# Mutating a nanobody against trigger factor

The target is the FKBP-type PPIase domain of trigger factor from Nitratidesulfovibrio vulgaris.

Target sequence: GDVVVLDFAAFENGEPIEGVSAENFQLSLGEKQSLEDFENLVKTIPAGQEAEGPITFPDDFLNPDFAGKTVTMKVKVHAVKERRLP

Starting nanobody, numbered sequentially along the chain: QVQLQESGGGLVQAGGSLRLSCKASGISSSYLFTTWYRQAPGKERELVALIQDEDNTDTVDSVKGRFTISRDNVQNTVYLEMNNLKPEDTAVYYCNAFDRRLFRSYWGQGTQVTVSS

Co-folded model of the target and the binder:
Amino acid sequence: GDVVVLDFAAFENGEPIEGVSAENFQLSLGEKQSLEDFENLVKTIPAGQEAEGPITFPDDFLNPDFAGKTVTMKVKVHAVKERRLP
Amino acid sequence: QVQLQESGGGLVQAGGSLRLSCKASGISSSYLFTTWYRQAPGKERELVALIQDEDNTDTVDSVKGRFTISRDNVQNTVYLEMNNLKPEDTAVYYCNAFDRRLFRSYWGQGTQVTVSS
């Protein structure tokens, strides 16, 4: 699958959530290593653009601070790369 | 409980080298996206280098060819090798690690690098 280079930050009630952000994060699409809602949001964003949308954490999410919670995720996509592996 | 411990900073003459370490505890480094930032007095914190996998690293243009980021999975440590240091590299260097399991990032406390002319 493709690799997307992006910035993200999560918000609750219009305020940034401490520690739920990263710059130039690389997301490997289709590897099921991240939240389904997050991957689905990222897939909708063309390179060079940004969008936001709700991300719901599963009820059994490992971090109890987020289990069952819905946050607003803002995402800016910088680039889409094709992973080249032997 | 995730903790990051930076080390390796200090005073060095221009042209010298330092290796910074960011040791993680409470988590396997395989779950971490690790970034080095620096902040010089009176300036904004800026990204310097990142590592997601051994083959997935990057450095900003101003340090490209001089700084190298790497990971040692046995030591659970990310390194920033800094060569040919210049006075403009003087800053507090911070590591940040985003834990994909917990969906949360953590900061180290920072280590001072001072490059004398």
């Amino acid at each position: 699958g493709d690799v997307v280079v992006l910035d993200f930050a999560a918000f609750e009630n219009g305020e940034p959530i401490e520690g739920v952000s990263a710059e130039n994060f690389q997301l490997s699409l289709g590897e099921k290593q991240s939240l389904e809602d997050f991957e689905n949001l990222v897939k909708t964003i063309p390179a060079g653009q940004e969008a936001e949308g709700p991300i719901t954490f599963p009820d059994d999410f490992l971090n109890p601070d987020f289990a069952g919670k819905t946050v607003t995720m803002k995402v800016k996509v910088h680039a889409v790369k094709e992973r080249r592996l032997p | 409980q995730v903790q990051l411990q930076e080390s390796g900073g200090g005073l060095v003459q221009a042209g010298g080298s330092l290796r910074l370490s960011c040791k993680a505890s409470g988590i396997s480094s395989s779950y971490l996206f690790t970034t080095w930032y620096r902040q010089a007095p009176g300036k904004e914190r800026e990204l310097v280098a990142l590592i997601q996998d051994e083959d997935n690293t990057d450095t900003v243009d101003s340090v490209k060819g001089r700084f190298t980021i790497s990971r040692d999975n046995v030591q659970n440590t990310v390194y920033l090798e800094m060569n040919n240091l210049k006075p403009e590299d003087t800053a507090v260097y911070y590591c940040n690690a985003f834990d994909r399991r917990l969906f949360r990032s953590y900061w180290g406390q920072g280590t001072q690098v001072t490059v004398s002319s």

All structures and outcomes here are computed predictions, not measurements.

## Trial 1

Problem: Does L102E, in the binder's CDR3, affect predicted binding?

Solution: It seems to: binding weakens. Leu102 packs against the target's Leu62 and Asn63. Glutamate keeps only the backbone hydrogen bond to Asn63, probably because a charged group suits this greasy contact poorly. The binder's Arg104 also loses a hydrogen bond.

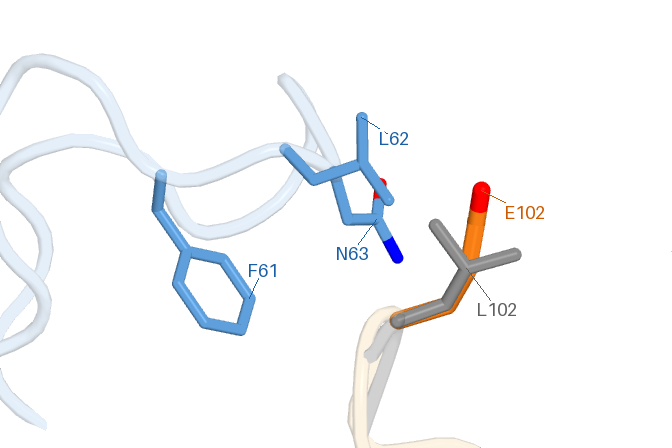
L102E beside target Phe61, Leu62 and Asn63, with the old side chain gray, the new one orange and target residues blue. Only one of the repeated predictions is pictured each time, with dashes for its possible hydrogen bonds; the text goes by what most predictions agree on, which may be fewer bonds.

## Trial 2

Problem: After L102M, is the binder predicted to bind more or less avidly?

Solution: More avidly, it seems, and Met102 is carried forward. It makes the same contacts as leucine, so these don't explain the gain. Its flexible, nonpolar chain may simply fit better against the target's Leu62.

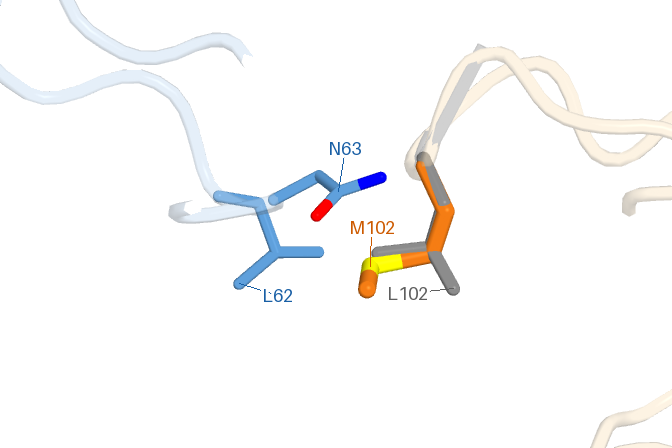
L102M beside target Leu62 and Asn63.

## Trial 3

Problem: Is the E54D, M102L, R104T variant expected to bind less or more avidly than the best design so far?

Solution: Less avidly. In CDR3, Thr104 gives up arginine's salt bridge to target Asp65, hydrogen bond to Glu18 and packing on Gly19 and Phe66. Undoing Met102 probably costs something too. CDR2 position 54 makes no stable contact either way.

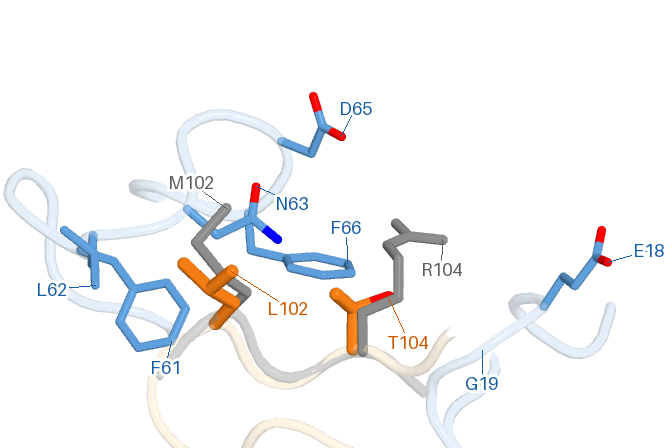
M102L and R104T near target Glu18, Leu62, Asp65 and Phe66.

## Trial 4

Problem: Do D53E, F103W and S105I affect predicted binding?

Solution: They seem to: binding weakens sharply. Trp103 adds target Phe38 to its hydrophobic contacts, and Ile105 gains packing but loses serine's side-chain hydrogen bond to target Gly19. Glu53 only grazes the target, while the binder's Tyr37 loses its hydrogen bond to target Glu23. No single mutation can be blamed.

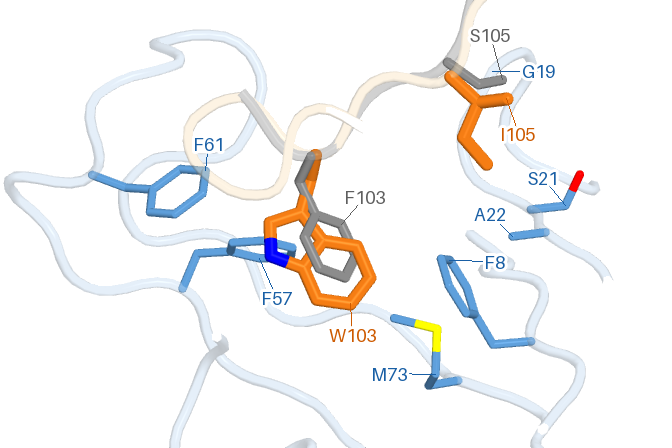
F103W and S105I near target Phe8, Gly19, Phe57 and Phe61.

## Trial 5

Problem: After F33Y, F98L and R100M, is predicted binding more or less avid?

Solution: Much less avid. Tyr33, in CDR1, adds a hydrogen bond to the target's Glu23 backbone, and Met100 reaches target Phe8. But Leu98 loses target Phe25, and the binder's Tyr37 again lets go of Glu23. Removing the ring at 98 is one plausible cause.

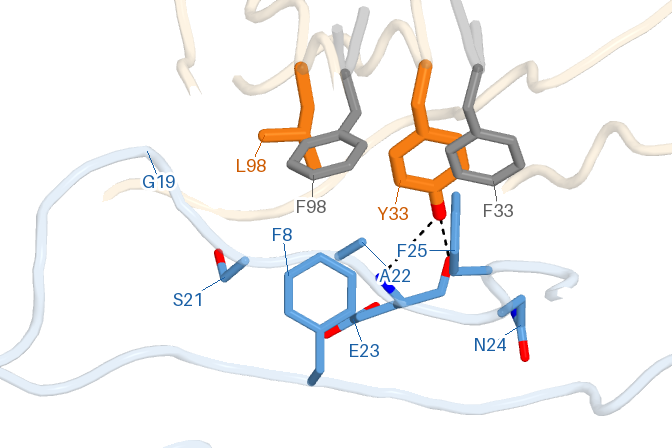
F33Y and F98L near target Phe8, Glu23 and Phe25.

## Trial 6

Problem: Should R100Y bind less or more avidly than the best design so far?

Solution: Less avidly, the prediction says. Both arginine and tyrosine pack against the target's Phe25, so the contacts leave this unexplained. Arginine's charge or flexibility may matter.

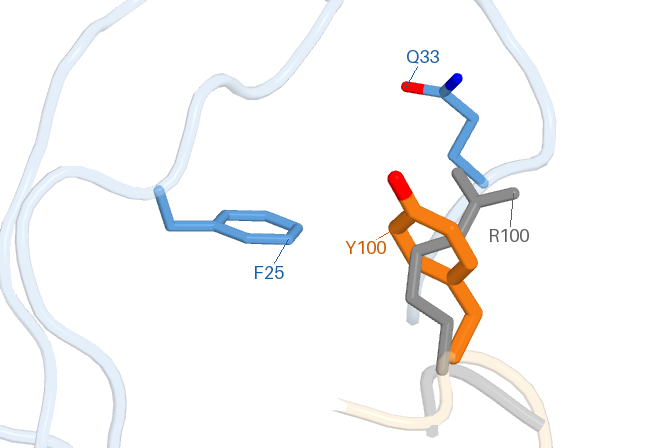
R100Y beside target Phe25 and Gln33.

## Trial 7

Problem: Do F33Y, L50G and F103W affect predicted binding?

Solution: They seem to: binding improves, and all three are carried forward. Tyr33 hydrogen-bonds to the backbone of target Glu23 and Asn24. It also packs on Asn24, a contact that CDR2 position 50 gives up, so glycine may be making room. The larger Trp103 adds Phe38 to the hydrophobic target pocket that Phe103 occupied.

F33Y and F103W each appeared in a losing combination earlier, so context seems to matter, and the credit belongs to the trio.

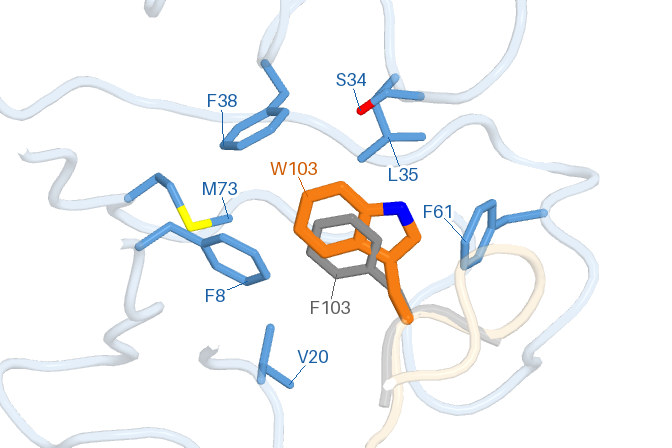
F103W among target Phe8, Val20, Leu35, Phe38, Phe61 and Met73.

## Trial 8

Problem: After S105Q, is the binder predicted to bind more or less avidly?

Solution: Apparently neither, so Ser105 stays. Glutamine keeps the backbone pairing with target Gly19 and trades serine's side-chain hydrogen bond for bonds to target Ser21. It looks like an even exchange.

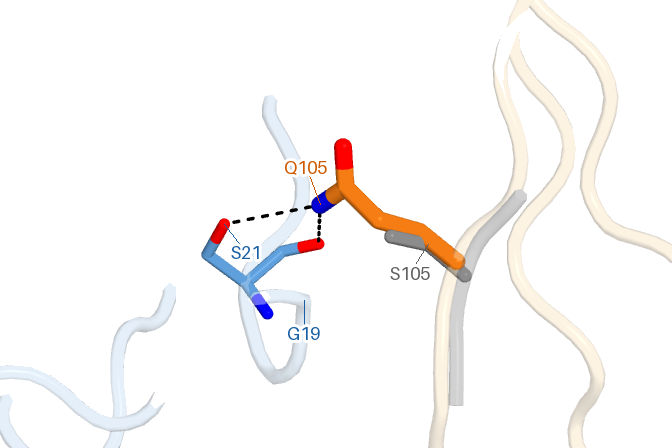
S105Q beside target Gly19 and Ser21.

## Trial 9

Problem: Is the D55T, F98W, W103N variant expected to bind less or more avidly than the best design so far?

Solution: Far less avidly, and no reliable complex is predicted. Small, polar asparagine probably cannot fill tryptophan's pocket, while Trp98 could crowd the target's Phe8 and Phe25. Asp55 had no lasting contact to lose.

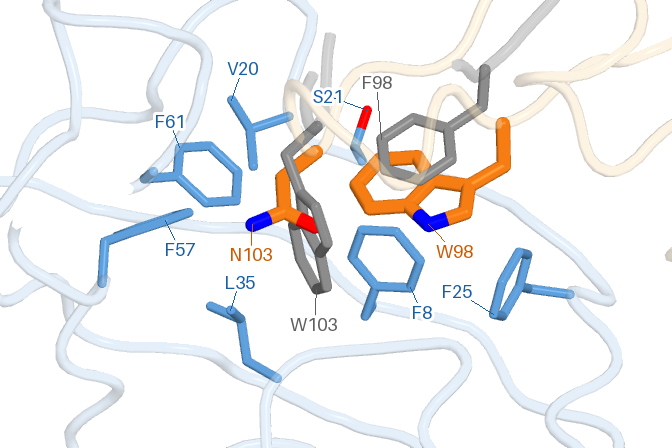
W103N and F98W near target Phe8, Phe25, Phe57 and Phe61.

## Trial 10

Problem: Does S105P affect predicted binding?

Solution: It seems to: binding weakens greatly. Proline has neither a backbone NH nor a hydroxyl, which likely explains why both hydrogen bonds to target Gly19 vanish. The binder's Phe98 also loses target Phe25.

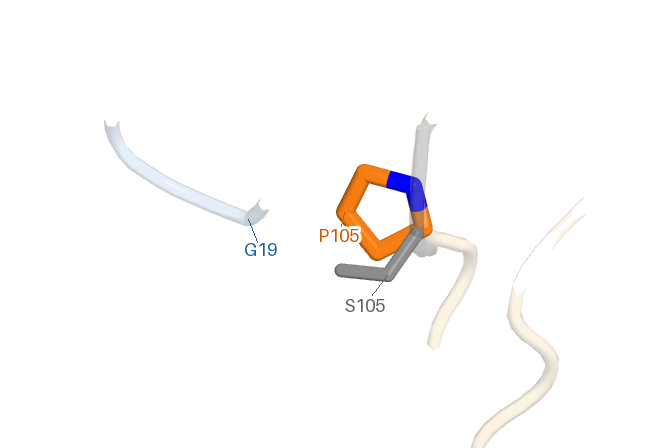
S105P beside target Gly19.

## Trial 11

Problem: After F98G, is predicted binding more or less avid?

Solution: Much less avid, with no trustworthy placement of the binder. Glycine removes the ring that packs against the target's Phe8 and Phe25, and may also loosen CDR3.

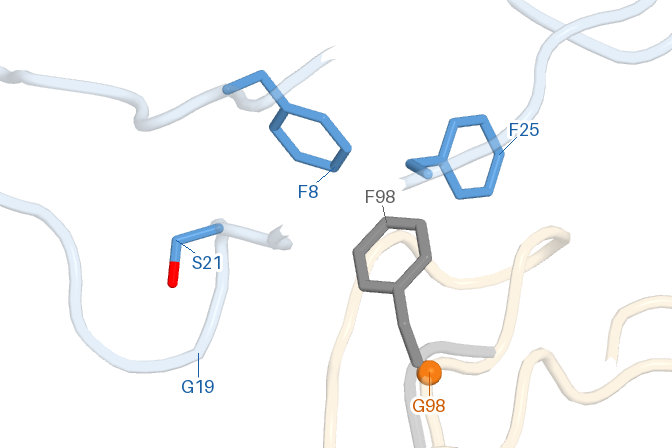
F98G near target Phe8 and Phe25.

## Trial 12

Problem: Should F98P bind less or more avidly than the best design so far?

Solution: Far less avidly, by the prediction, which again finds no convincing pose. Proline is nonpolar but short, and it constrains the backbone. Like glycine, it probably cannot bridge the two target rings.

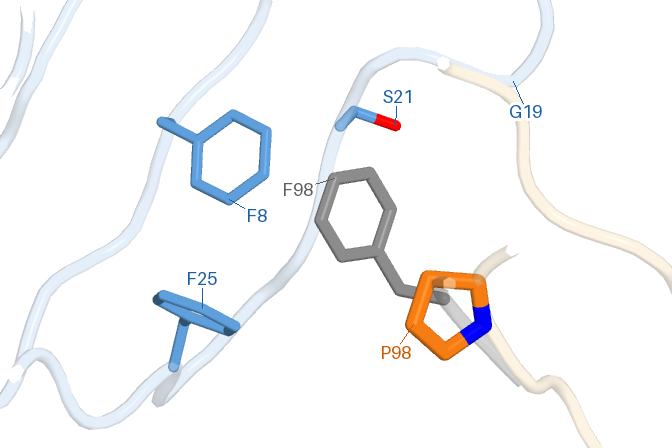
F98P laid onto the earlier design's pose, near target Phe8 and Phe25.

## Trial 13

Problem: Do Y33D, Q52K and R101L affect predicted binding?

Solution: They seem to: binding falls steeply. Asp33 retains only target Phe25, losing tyrosine's other packing and both hydrogen bonds. Lys52, in CDR2, still bonds to the target's Gln26 backbone but stops packing, while Leu101 keeps target Leu62. The losses cluster around one target strand, plausibly explaining the drop.

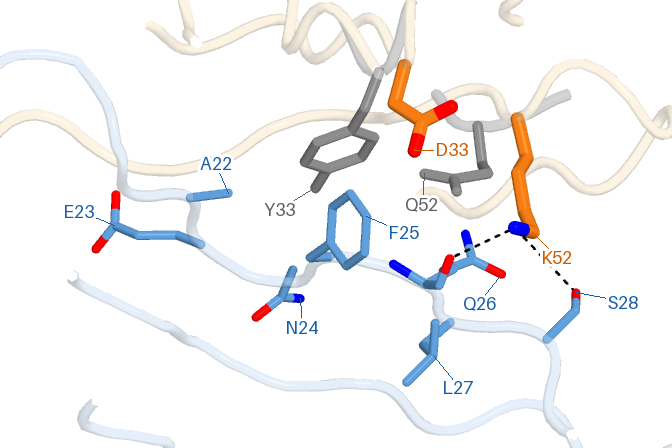
Y33D and Q52K along target Ala22 to Ser28.

## Trial 14

Problem: After Y33I, is the binder predicted to bind more or less avidly?

Solution: Much less avidly, it seems. Isoleucine touches target Phe25 but loses Ala22, Asn24 and the hydrogen bonds to the target backbone. Hydrophobicity alone apparently cannot replace tyrosine's reach and hydroxyl.

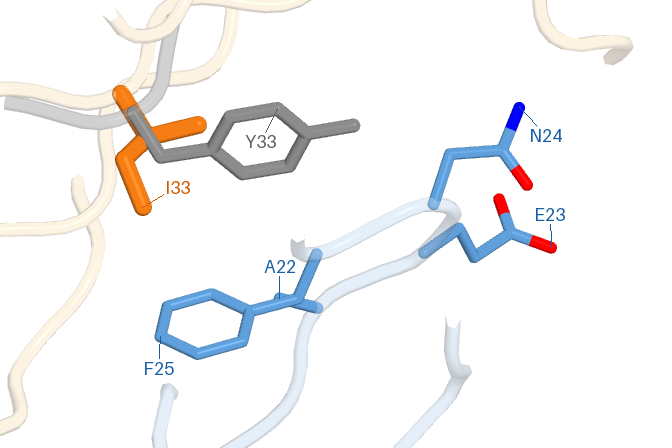
Y33I beside target Ala22, Glu23, Asn24 and Phe25.

## Trial 15

Problem: Is S105Y expected to bind less or more avidly than the best design so far?

Solution: Far less avidly, and no dependable pose emerges. Since glutamine is tolerated, length alone seems an unlikely cause. A broad, rigid ring may not fit beside the target's Gly19.

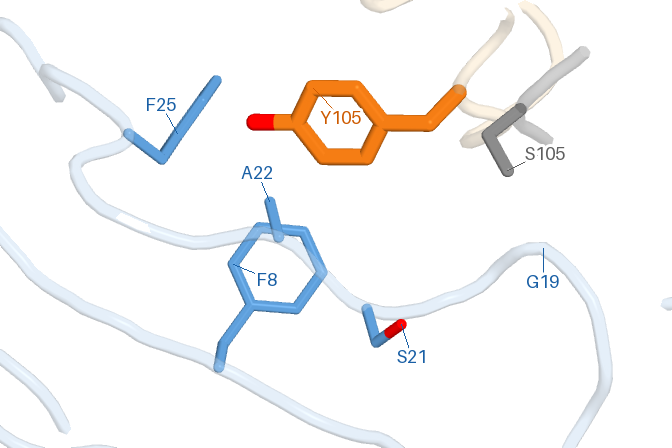
S105Y near target Phe8, Gly19 and Ser21.

## Trial 16

Problem: Do Y33L, N56T and S105L affect predicted binding?

Solution: They seem to: binding weakens markedly, and the binder shifts. Leu33 abandons tyrosine's contacts for target Gln33, Thr56 leaves target Gln26, and Leu105 loses the hydrogen bonds to target Gly19. Releasing several anchors at once may let the binder slide.

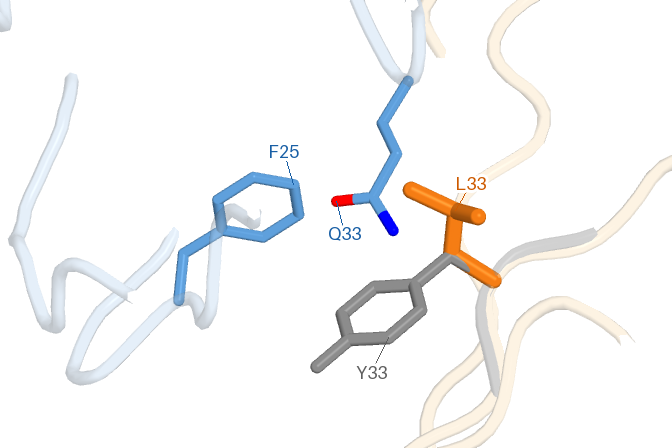
Y33L near target Phe25 and Gln33, with the old binder laid onto the new pose.

## Trial 17

Problem: After D55I, N56E and R101K, is predicted binding more or less avid?

Solution: Apparently neither, so none is kept. Position 55 still makes no stable contact, while Glu56 and Lys101 only brush their target partners, Gln26 and Leu62. These contacts appear peripheral.

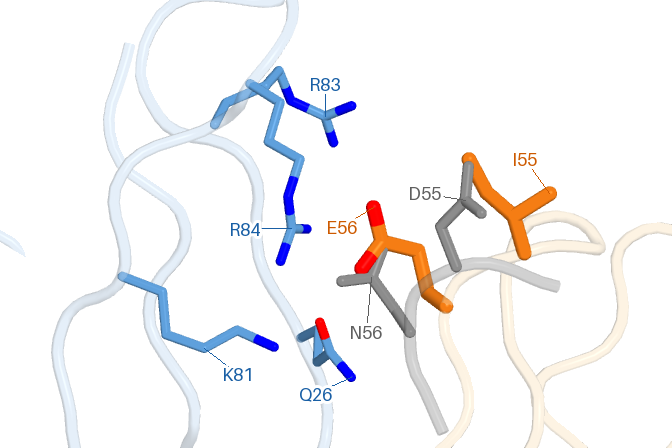
N56E and D55I near target Gln26, Lys81, Arg83 and Arg84.

## What this target wants

The best design overall carries F33Y, L50G, L102M and F103W. It is predicted to bind better than the starting nanobody, with moderate confidence in its interface.

Final sequence: QVQLQESGGGLVQAGGSLRLSCKASGISSSYLYTTWYRQAPGKERELVAGIQDEDNTDTVDSVKGRFTISRDNVQNTVYLEMNNLKPEDTAVYYCNAFDRRMWRSYWGQGTQVTVSS

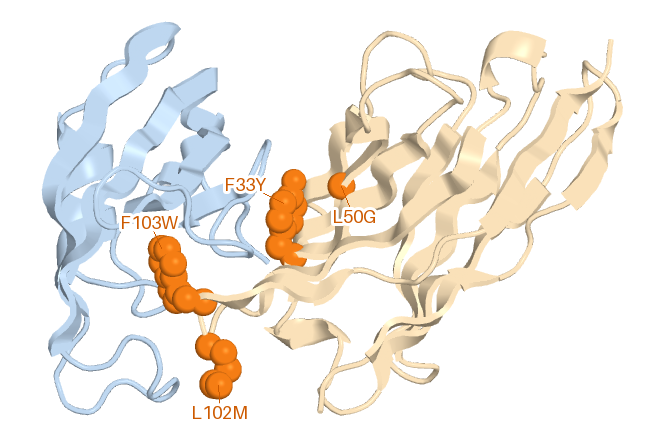
The final complex, with the target pale blue, the binder pale orange and side chains that differ from the start as orange spheres.

The predictions favor a large aromatic at binder position 103, filling the target pocket of Phe8, Val20, Leu35, Phe38, Phe57, Phe61 and Met73. They also favor Phe98 across target Phe8 and Phe25, arginine over tyrosine at 100, and a flexible, nonpolar Met102 against target Leu62.

Around that core, they favor hydrogen bonds to the target backbone: Tyr33 to Glu23 and Asn24, Gln52 to Gln26, and serine or glutamine at 105 pairing with Gly19. Tyr33 and Trp103 show their predicted benefit only together with Gly50.

They disfavor glutamate at 102, glycine or proline at 98, proline or tyrosine at 105, and isoleucine at 33. Binder positions 55, 56 and 101 look more forgiving.